Researcher: The target is a STAS domain-containing protein from Actinomycetes.

Target sequence: MTAEPMTAMLELPQLSGGRRRAAALVDAGHLPEDLSDASVTIDARQLLAGTESFADELVKILLLDRKAETLNVINVSDDFALFLEQAAKTHSVSRRLVVDRF

Starting nanobody sequence: QVQLVESGGGLVQAGGSLRLSCAASGATSIIDSMTWFRQAPGKEREFVAAVVLEDGSATYLPSVKGRFTISRDNAKNTVYLQMSSLKPEDTAVYYCGGVTVFGDPLRGDVDYWGQGTQVTVSS

A model of the two together, with the target as the first chain:
């Protein structure tokens, strides 16, 4: 492993609902399809409304499908953080999710 | 191509209610969310409410929260704005917007606009 893995940054839209919007967010970030040597950071500072389905799809795409080493979500509200943590538990990837509540 | 047609506007006394409708036709499968904006004379177009069609998540302009409710009927490709406890300051042309997954329904980054429907609230 090199001394520094790749890090990618995404920002959540104000209205983060639905699995199709989650998939579109990831696609718009132009991230590699294989993130196994990467850490992804998501900034939730602008989020006004987020849903369980969006959180679940985000976790599934980044941690399961693209295999990111770590998903870090910063500036996140308690409600959306709980959705992310539940999604990570459901997919057995809790150890690879880091949530930094504001 | 998507067409949006608003209806339900009109003149109403303060304290009254109206229900606006926005019917979408054409290539509606690309529309992920729908939004209502309004524009009073001499003012900029202002966000009112938005809904994500897939899961029904919604958000509102703070001054209308509790008085207005946005809802959708996906079978009819229609979104509604139920307006209650109307005030003279709600007077505006109300515009429906259709937004793909890449747009921002809260900031007016809207892929399709309707032509608007007038709402006038008299004191």
């Amino acid at each position: 492993m090199t001394a520094e893995p790749m890090t990618a940054m995404l920002e959540l839209p104000q209205l983060s609902g639905g699995r199709r919007r989650a998939a579109a967010l990831v696609d718009a970030g132009h991230l590699p399809e294989d993130l196994s040597d990467a850490s992804v950071t998501i900034d939730a500072r602008q989020l006004l409304a987020g849903t369980e389905s969006f959180a679940d799809e985000l976790v599934k795409i980044l941690l399961l499908d693209r295999k990111a080493e770590t998903l870090n979500v910063i500036n996140v509200s308690d409600d959306f953080a709980l959705f992310l943590e539940q999604a990570a538990k459901t997919h057995s990837v809790s150890r690879r999710l880091v949530v930094d509540r504001f | 191509q998507v067409q949006l047609v608003e209806s339900g506007g009109g003149l109403v006394q303060a304290g009254g209610s109206l229900r606006l409708s926005c019917a979408a036709s054409g290539a509606t499968s690309i529309i992920d969310s729908m939004t209502w904006f309004r524009q009073a004379p001499g003012k900029e177009r202002e966000f009112v409410a938005a809904v994500v069609l897939e899961d029904g998540s919604a958000t509102y302009l703070p001054s209308v929260k509790g008085r207005f409710t946005i809802s959708r009927d996906n079978a009819k490709n229609t979104v509604y704005l139920q307006m209650s406890s109307l005030k003279p300051e709600d007077t505006a042309v109300y515009y429906c917007g259709g937004v793909t997954v890449f747009g921002d329904p809260l900031r007016g980054d809207v892929d399709y606009w309707g032509q608007g429907t007038q709402v006038t609230v008299s004191s």

Modeller: The structures and binding effects are all computed, so they are plausible estimates rather than measurements.

Researcher: Numbering sequentially along each chain, what does V99->A do in the binder's CDR3?

Modeller: The mutant is predicted to bind much more tightly and becomes the template for further changes. Neither side chain keeps a contact with the target, so the effect is probably indirect, perhaps letting the loop settle differently. The backbones of binder T100 and V101 gain hydrogen bonds to target R21, and binder T59 meets target A49. Binder S33 loses its bond to R21, and binder D55 lets go of target G17 and G18.

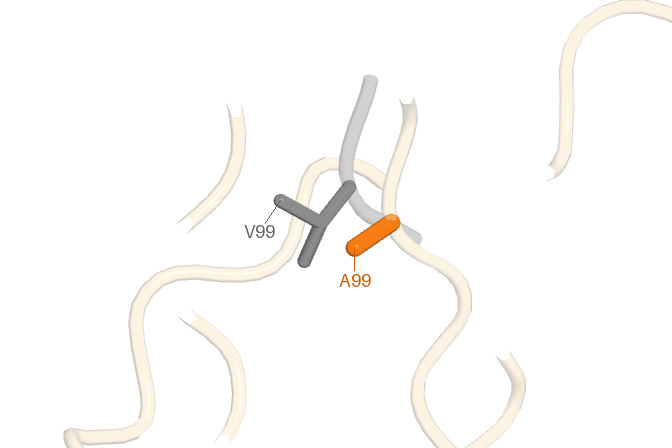
The V99->A site, with the old side chain gray and the new one orange; target residues, blue in close-ups, are too distant to appear. In every panel, a dashed line is a polar contact in that particular model; a bond that most other predictions lack is treated as absent in the text.

Researcher: What about R107->P, also in CDR3?

Modeller: Predicted affinity decreases sharply. The arginine lies against target Q14 and hydrogen-bonds to target Q46. Proline cannot donate that bond and restricts the backbone, but the mutant has no reliable placement, so either explanation is tentative.

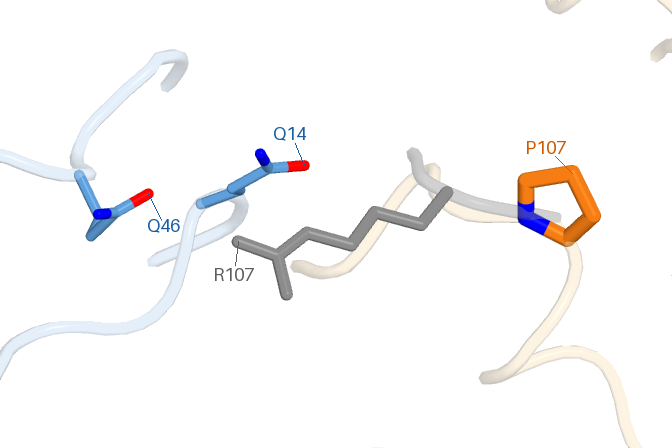
R107->P overlaid on the template's pose, with target Q14 and Q46.

Researcher: And V52->A + E54->Y in CDR2?

Modeller: This pair is predicted to bind far more weakly. Binder V52 rests against target L15 and G17, while binder E54 hydrogen-bonds to the backbone of target R19 and R20. Alanine offers less hydrophobic surface and tyrosine lacks the carboxylate. The new pose is uncertain, and neither change can be singled out.

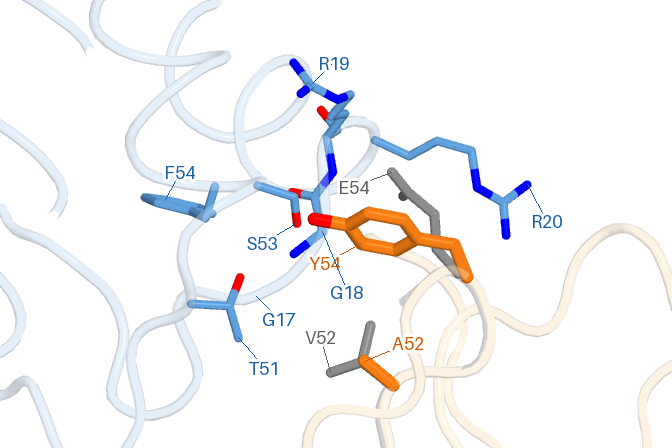
V52->A + E54->Y overlaid on the template's pose, with target residues including G17, G18, R19 and R20.

Researcher: How does P105->L + L106->F in CDR3 fare?

Modeller: There is a large decrease in predicted affinity. Both original residues touch target L15, and binder L106 also reaches target Q14 and L48. The mutant finds no convincing pose; added bulk or the loss of proline's rigidity might spoil the fit.

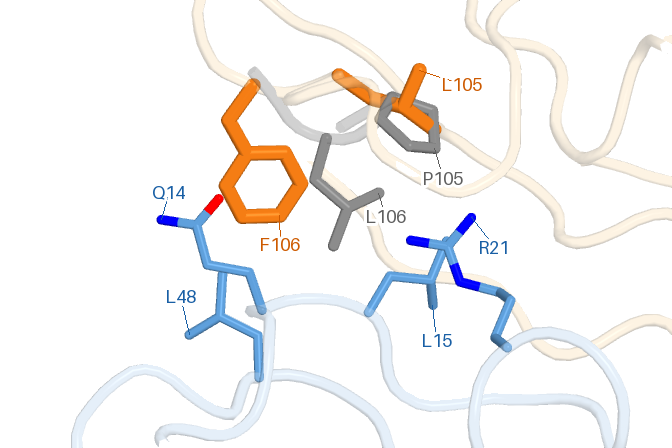
P105->L + L106->F with target Q14, L15, R21 and L48.

Researcher: What happens with D32->E + T100->E, in CDR1 and CDR3?

Modeller: Binding is predicted to be much weaker. In the template, binder D32 forms a salt bridge with target R21, which the backbone of binder T100 also holds. The mutant sits differently, with both new residues contacting target R20 instead. Extra negative charge alone does not seem to satisfy these arginines.

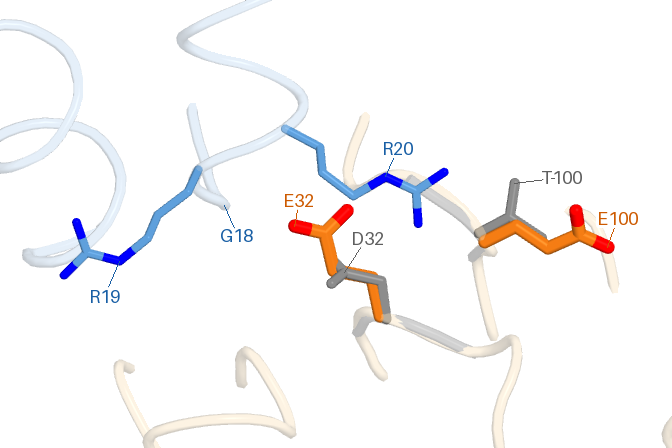
D32->E + T100->E with target G18, R19 and R20, the template overlaid on the new pose.

Researcher: What does D55->E do in CDR2?

Modeller: Predicted affinity increases, and this mutant becomes the template. Aspartate hydrogen-bonds to target S53. Glutamate keeps that bond, adds bonds to target T51 and the G18 backbone, and leans against T51. Its extra methylene probably brings the same charge within better reach. Elsewhere, binder D104 gains contact with target P13 and Q14, including a bond to the Q14 backbone.

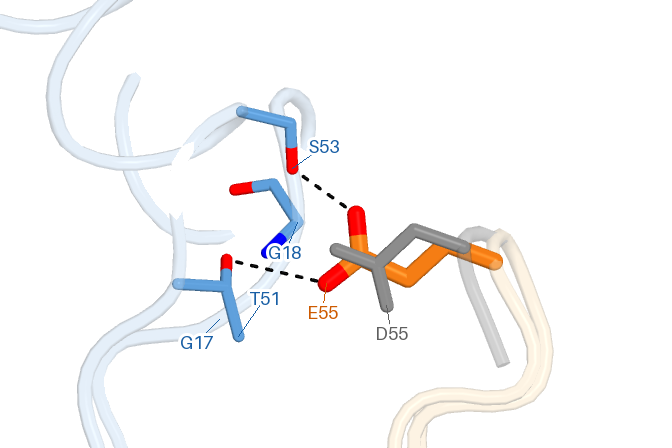
D55->E with target G17, G18, T51 and S53.

Researcher: And D32->Y in CDR1?

Modeller: It is predicted to bind much more weakly. Tyrosine touches target L15 and R21 and hydrogen-bonds to R21, but the salt bridge is gone. Binder S29 gains a backbone bond to target R20, while binder T100 and D104 lose their bonds to target R21 and Q14, respectively. An aromatic ring seems a poor substitute for a compact countercharge.

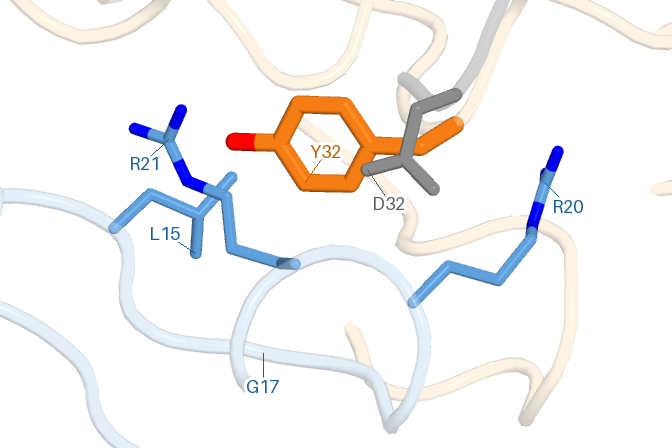
D32->Y with target L15, G17, R20 and R21.

Researcher: What about I31->D + V101->E, in CDR1 and CDR3?

Modeller: Predicted affinity falls steeply. Binder I31 only grazes target R20, whereas binder V101 nestles against target R20, R21 and A24 and bonds to R21 through its backbone. Valine may suit the nonpolar parts of this helix better than a charged group, but the changes come together and the mutant's placement is unresolved.

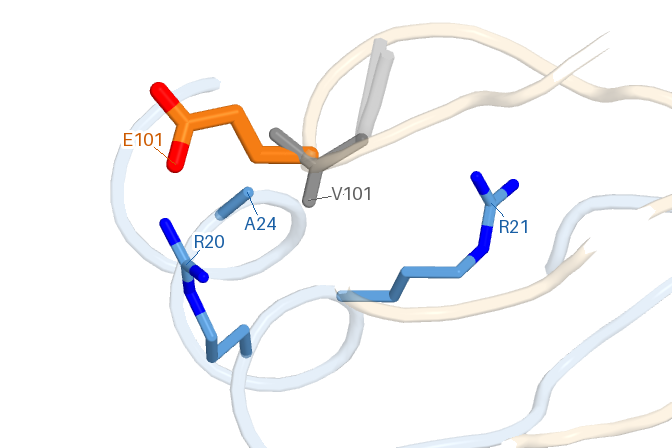
V101->E with target R20, R21 and A24.

Researcher: How does S33->T in CDR1 compare?

Modeller: Predicted affinity is about the same, so the template keeps serine. Serine skims target L15 and R21, and threonine, with its added methyl, sits against L15. Binder R107 gains a hydrogen bond to target Q14, but binder D104 loses its hold on target P13 and Q14, possibly cancelling the gains.

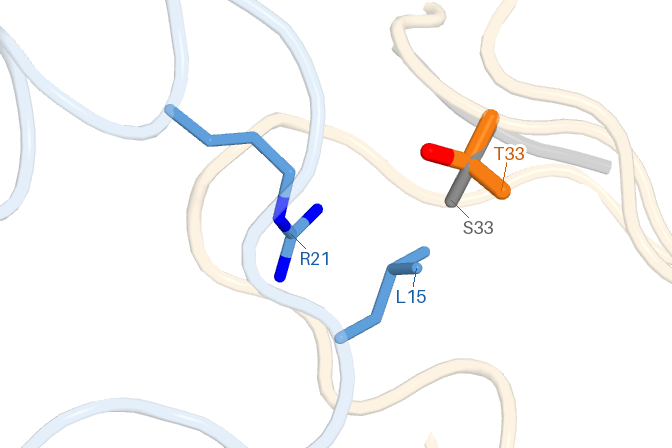
S33->T with target L15 and R21.

Researcher: What comes of V52->A + E55->H in CDR2?

Modeller: The mutant is predicted to bind far more weakly. It adopts another pose, in which alanine lacks valine's contacts with target L15 and G17. Histidine merely brushes target E52, and glutamate's bonds to target G18, T51 and S53 disappear. Either loss could matter, since V52->A again comes with a partner.

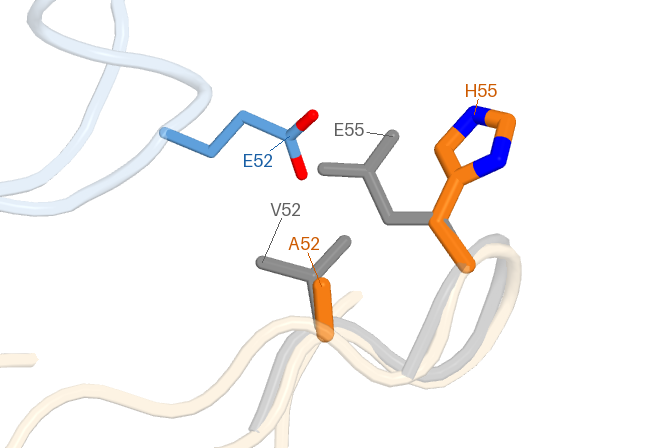
V52->A + E55->H with target E52, the template overlaid on the new pose.

Researcher: And E54->W alone, in the same loop?

Modeller: Predicted affinity decreases greatly. Glutamate lies along target G18, R19 and R20 and bonds to the backbone of both arginines. Tryptophan only rests on R20, and binder E55 and V101 lose bonds to target T51 and R21, respectively. This suggests that the start of the target helix favors a carboxylate that can accept bonds from its backbone amides.

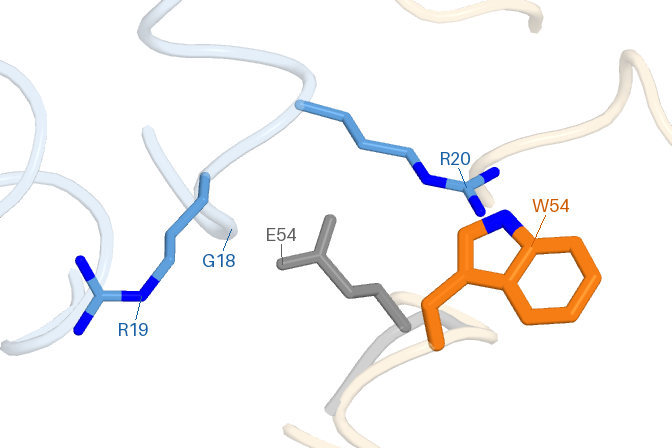
E54->W with target G18, R19 and R20.

Researcher: What does S57->D do, further along CDR2?

Modeller: It is predicted to bind more weakly. Aspartate makes fuller contact with target T51 than serine does, and binder E55 gains a bond to the target R19 backbone. However, binder E54 loses its contact with target G18 and its bonds to R19 and R20. Another acid near those glutamates may rearrange them through repulsion.

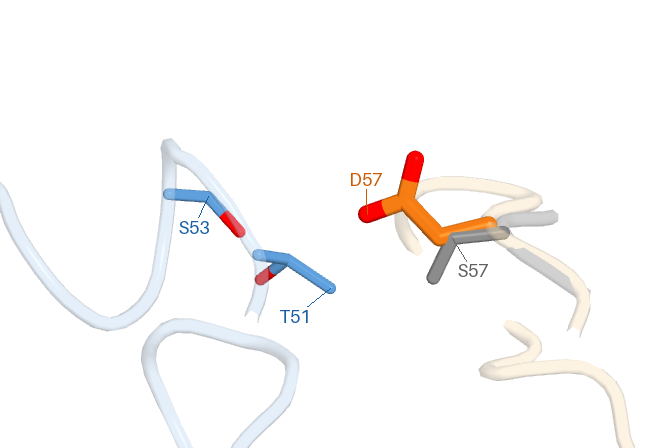
S57->D with target T51 and S53.

Researcher: What about F102->Y + G103->S in CDR3?

Modeller: This pair is predicted to bind more tightly, and both changes join the template. Tyrosine settles against target A24, which phenylalanine hardly reaches, while serine preserves glycine's backbone bond to target R21. Closer packing or a less flexible loop could explain the gain, but the contributions cannot be separated.

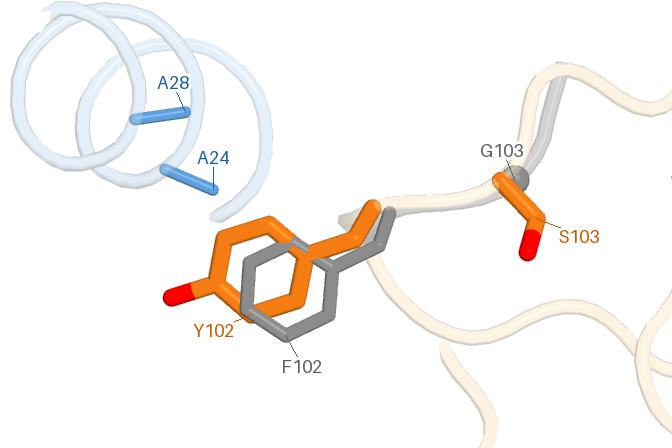
F102->Y + G103->S with target A24 and A28.

Researcher: And S29->D in CDR1?

Modeller: Predicted affinity is essentially unchanged, and the template stays. Both residues have only glancing contact with target R20, so the added charge finds no salt bridge.

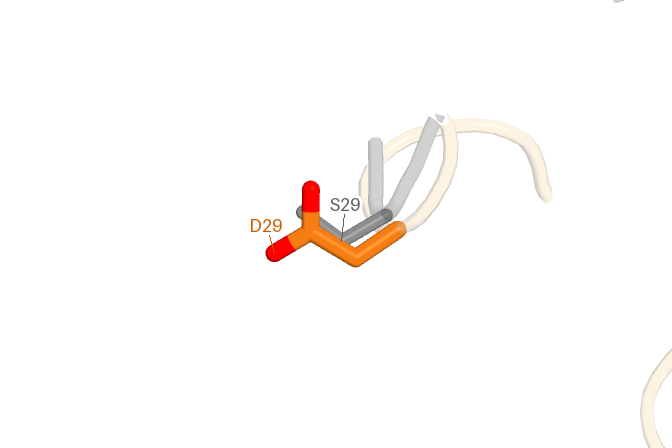
The S29->D site, with no target residue near enough to draw.

Researcher: How does P105->R in CDR3 fare?

Modeller: Much weaker binding is predicted. Proline sits against target L15, whereas arginine finds no lasting partner. The pose shifts, making new contacts with target A49, G50 and R21, but binder V52 leaves target L15 and binder E54 loses its bond to target R19. Proline probably supplies both a nonpolar surface and a useful loop shape.

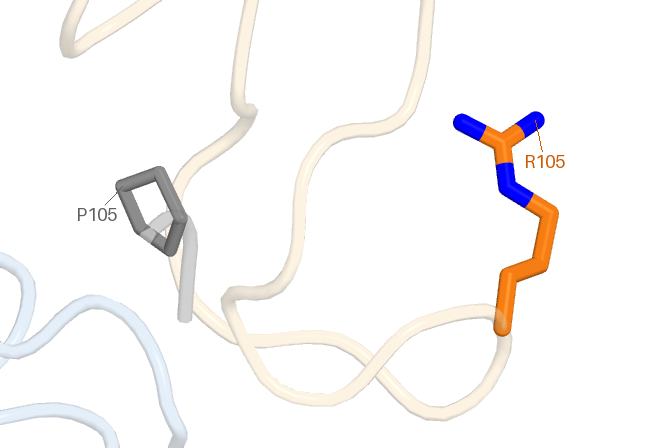
P105->R with the template overlaid on the new pose and no target residue near enough to draw.

Researcher: What happens with S29->D + T100->I, in CDR1 and CDR3?

Modeller: Predicted affinity holds roughly level, and neither change is kept. Binder D29 remains at the fringe of target R20. Isoleucine retains threonine's bond to target R21, which comes from the binder's backbone and so need not depend on a hydroxyl.

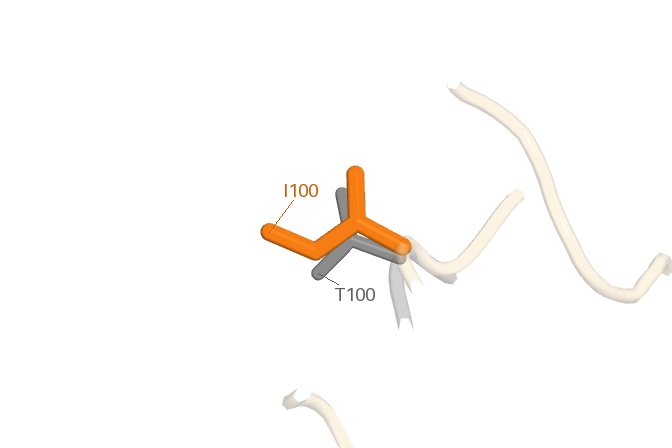
The T100->I site, with no target residue near enough to draw.

Researcher: What about Y102->K in CDR3?

Modeller: The mutant is predicted to bind about as tightly, so tyrosine stays. Lysine gives up the contact with target A24, and binder E54 no longer rests against target R20. Aromatic packing on A24 therefore seems dispensable, a reason not to credit tyrosine alone for the earlier gain.

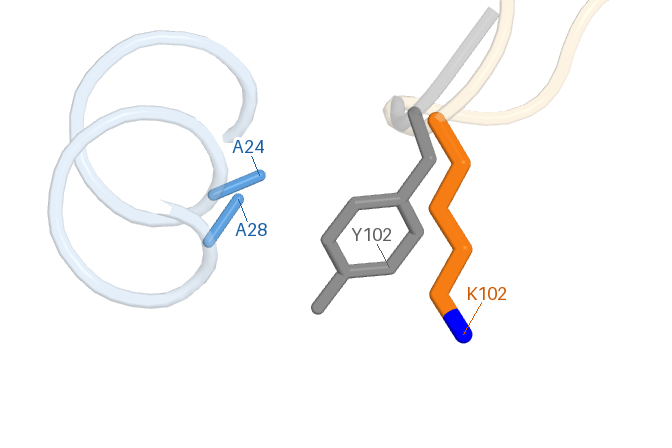
Y102->K with target A24 and A28.

Researcher: And D104->T + L106->F in that loop?

Modeller: Predicted affinity drops substantially. Threonine still touches target P13 but lacks aspartate's bonds to the backbone of target Q14 and L15. Phenylalanine stays against Q14 but trades L15 for target L48. Either the lost polar anchoring or the altered packing could be responsible.

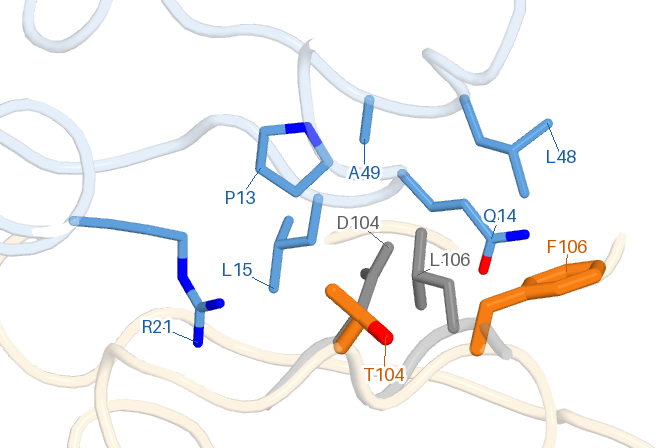
D104->T + L106->F with target residues including P13, Q14, L15 and L48.

Researcher: Which design is best overall?

Modeller: The template carrying V99->A + D55->E + F102->Y + G103->S. It is predicted to bind much more tightly than the starting nanobody, and its interface is modelled with confidence.

Its sequence: QVQLVESGGGLVQAGGSLRLSCAASGATSIIDSMTWFRQAPGKEREFVAAVVLEEGSATYLPSVKGRFTISRDNAKNTVYLQMSSLKPEDTAVYYCGGATVYSDPLRGDVDYWGQGTQVTVSS

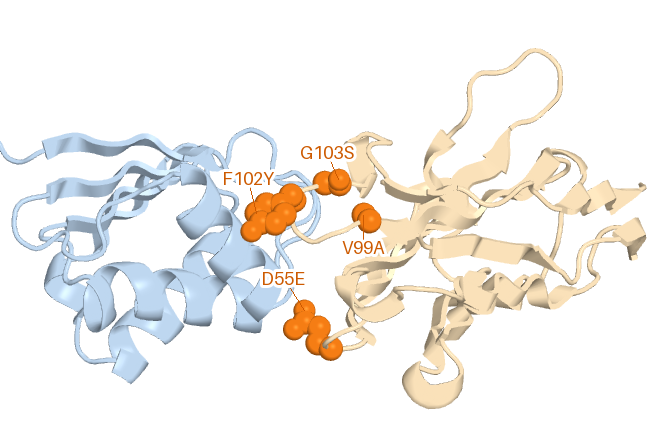
The whole final complex, with the target pale blue, the binder pale orange and side chains that differ from the start as orange spheres.

Researcher: What does this target want from a binder?

Modeller: The predictions favor surrounding target R21 with a short acid at binder position 32 and backbone hydrogen bonds from positions 100, 101 and 103, apparently helped by a small alanine at 99. They also favor well-placed carboxylates: binder E54 at the backbone of target R19 and R20, binder E55 at target G18, T51 and S53, and probably binder D104 at the backbone of target Q14 and L15.

Modest nonpolar side chains complete the modelled fit, with binder V52, P105 and L106 around target L15 and binder V101 against the helix, though much of that evidence comes from paired changes. Binder Y102 and S103 are favored together, while positions 29, 33, 100 and 102 tolerate some variation. The predictions argue against large aromatics at binder positions 32 and 54, an extra acid at 57, arginine at 105 and proline at 107.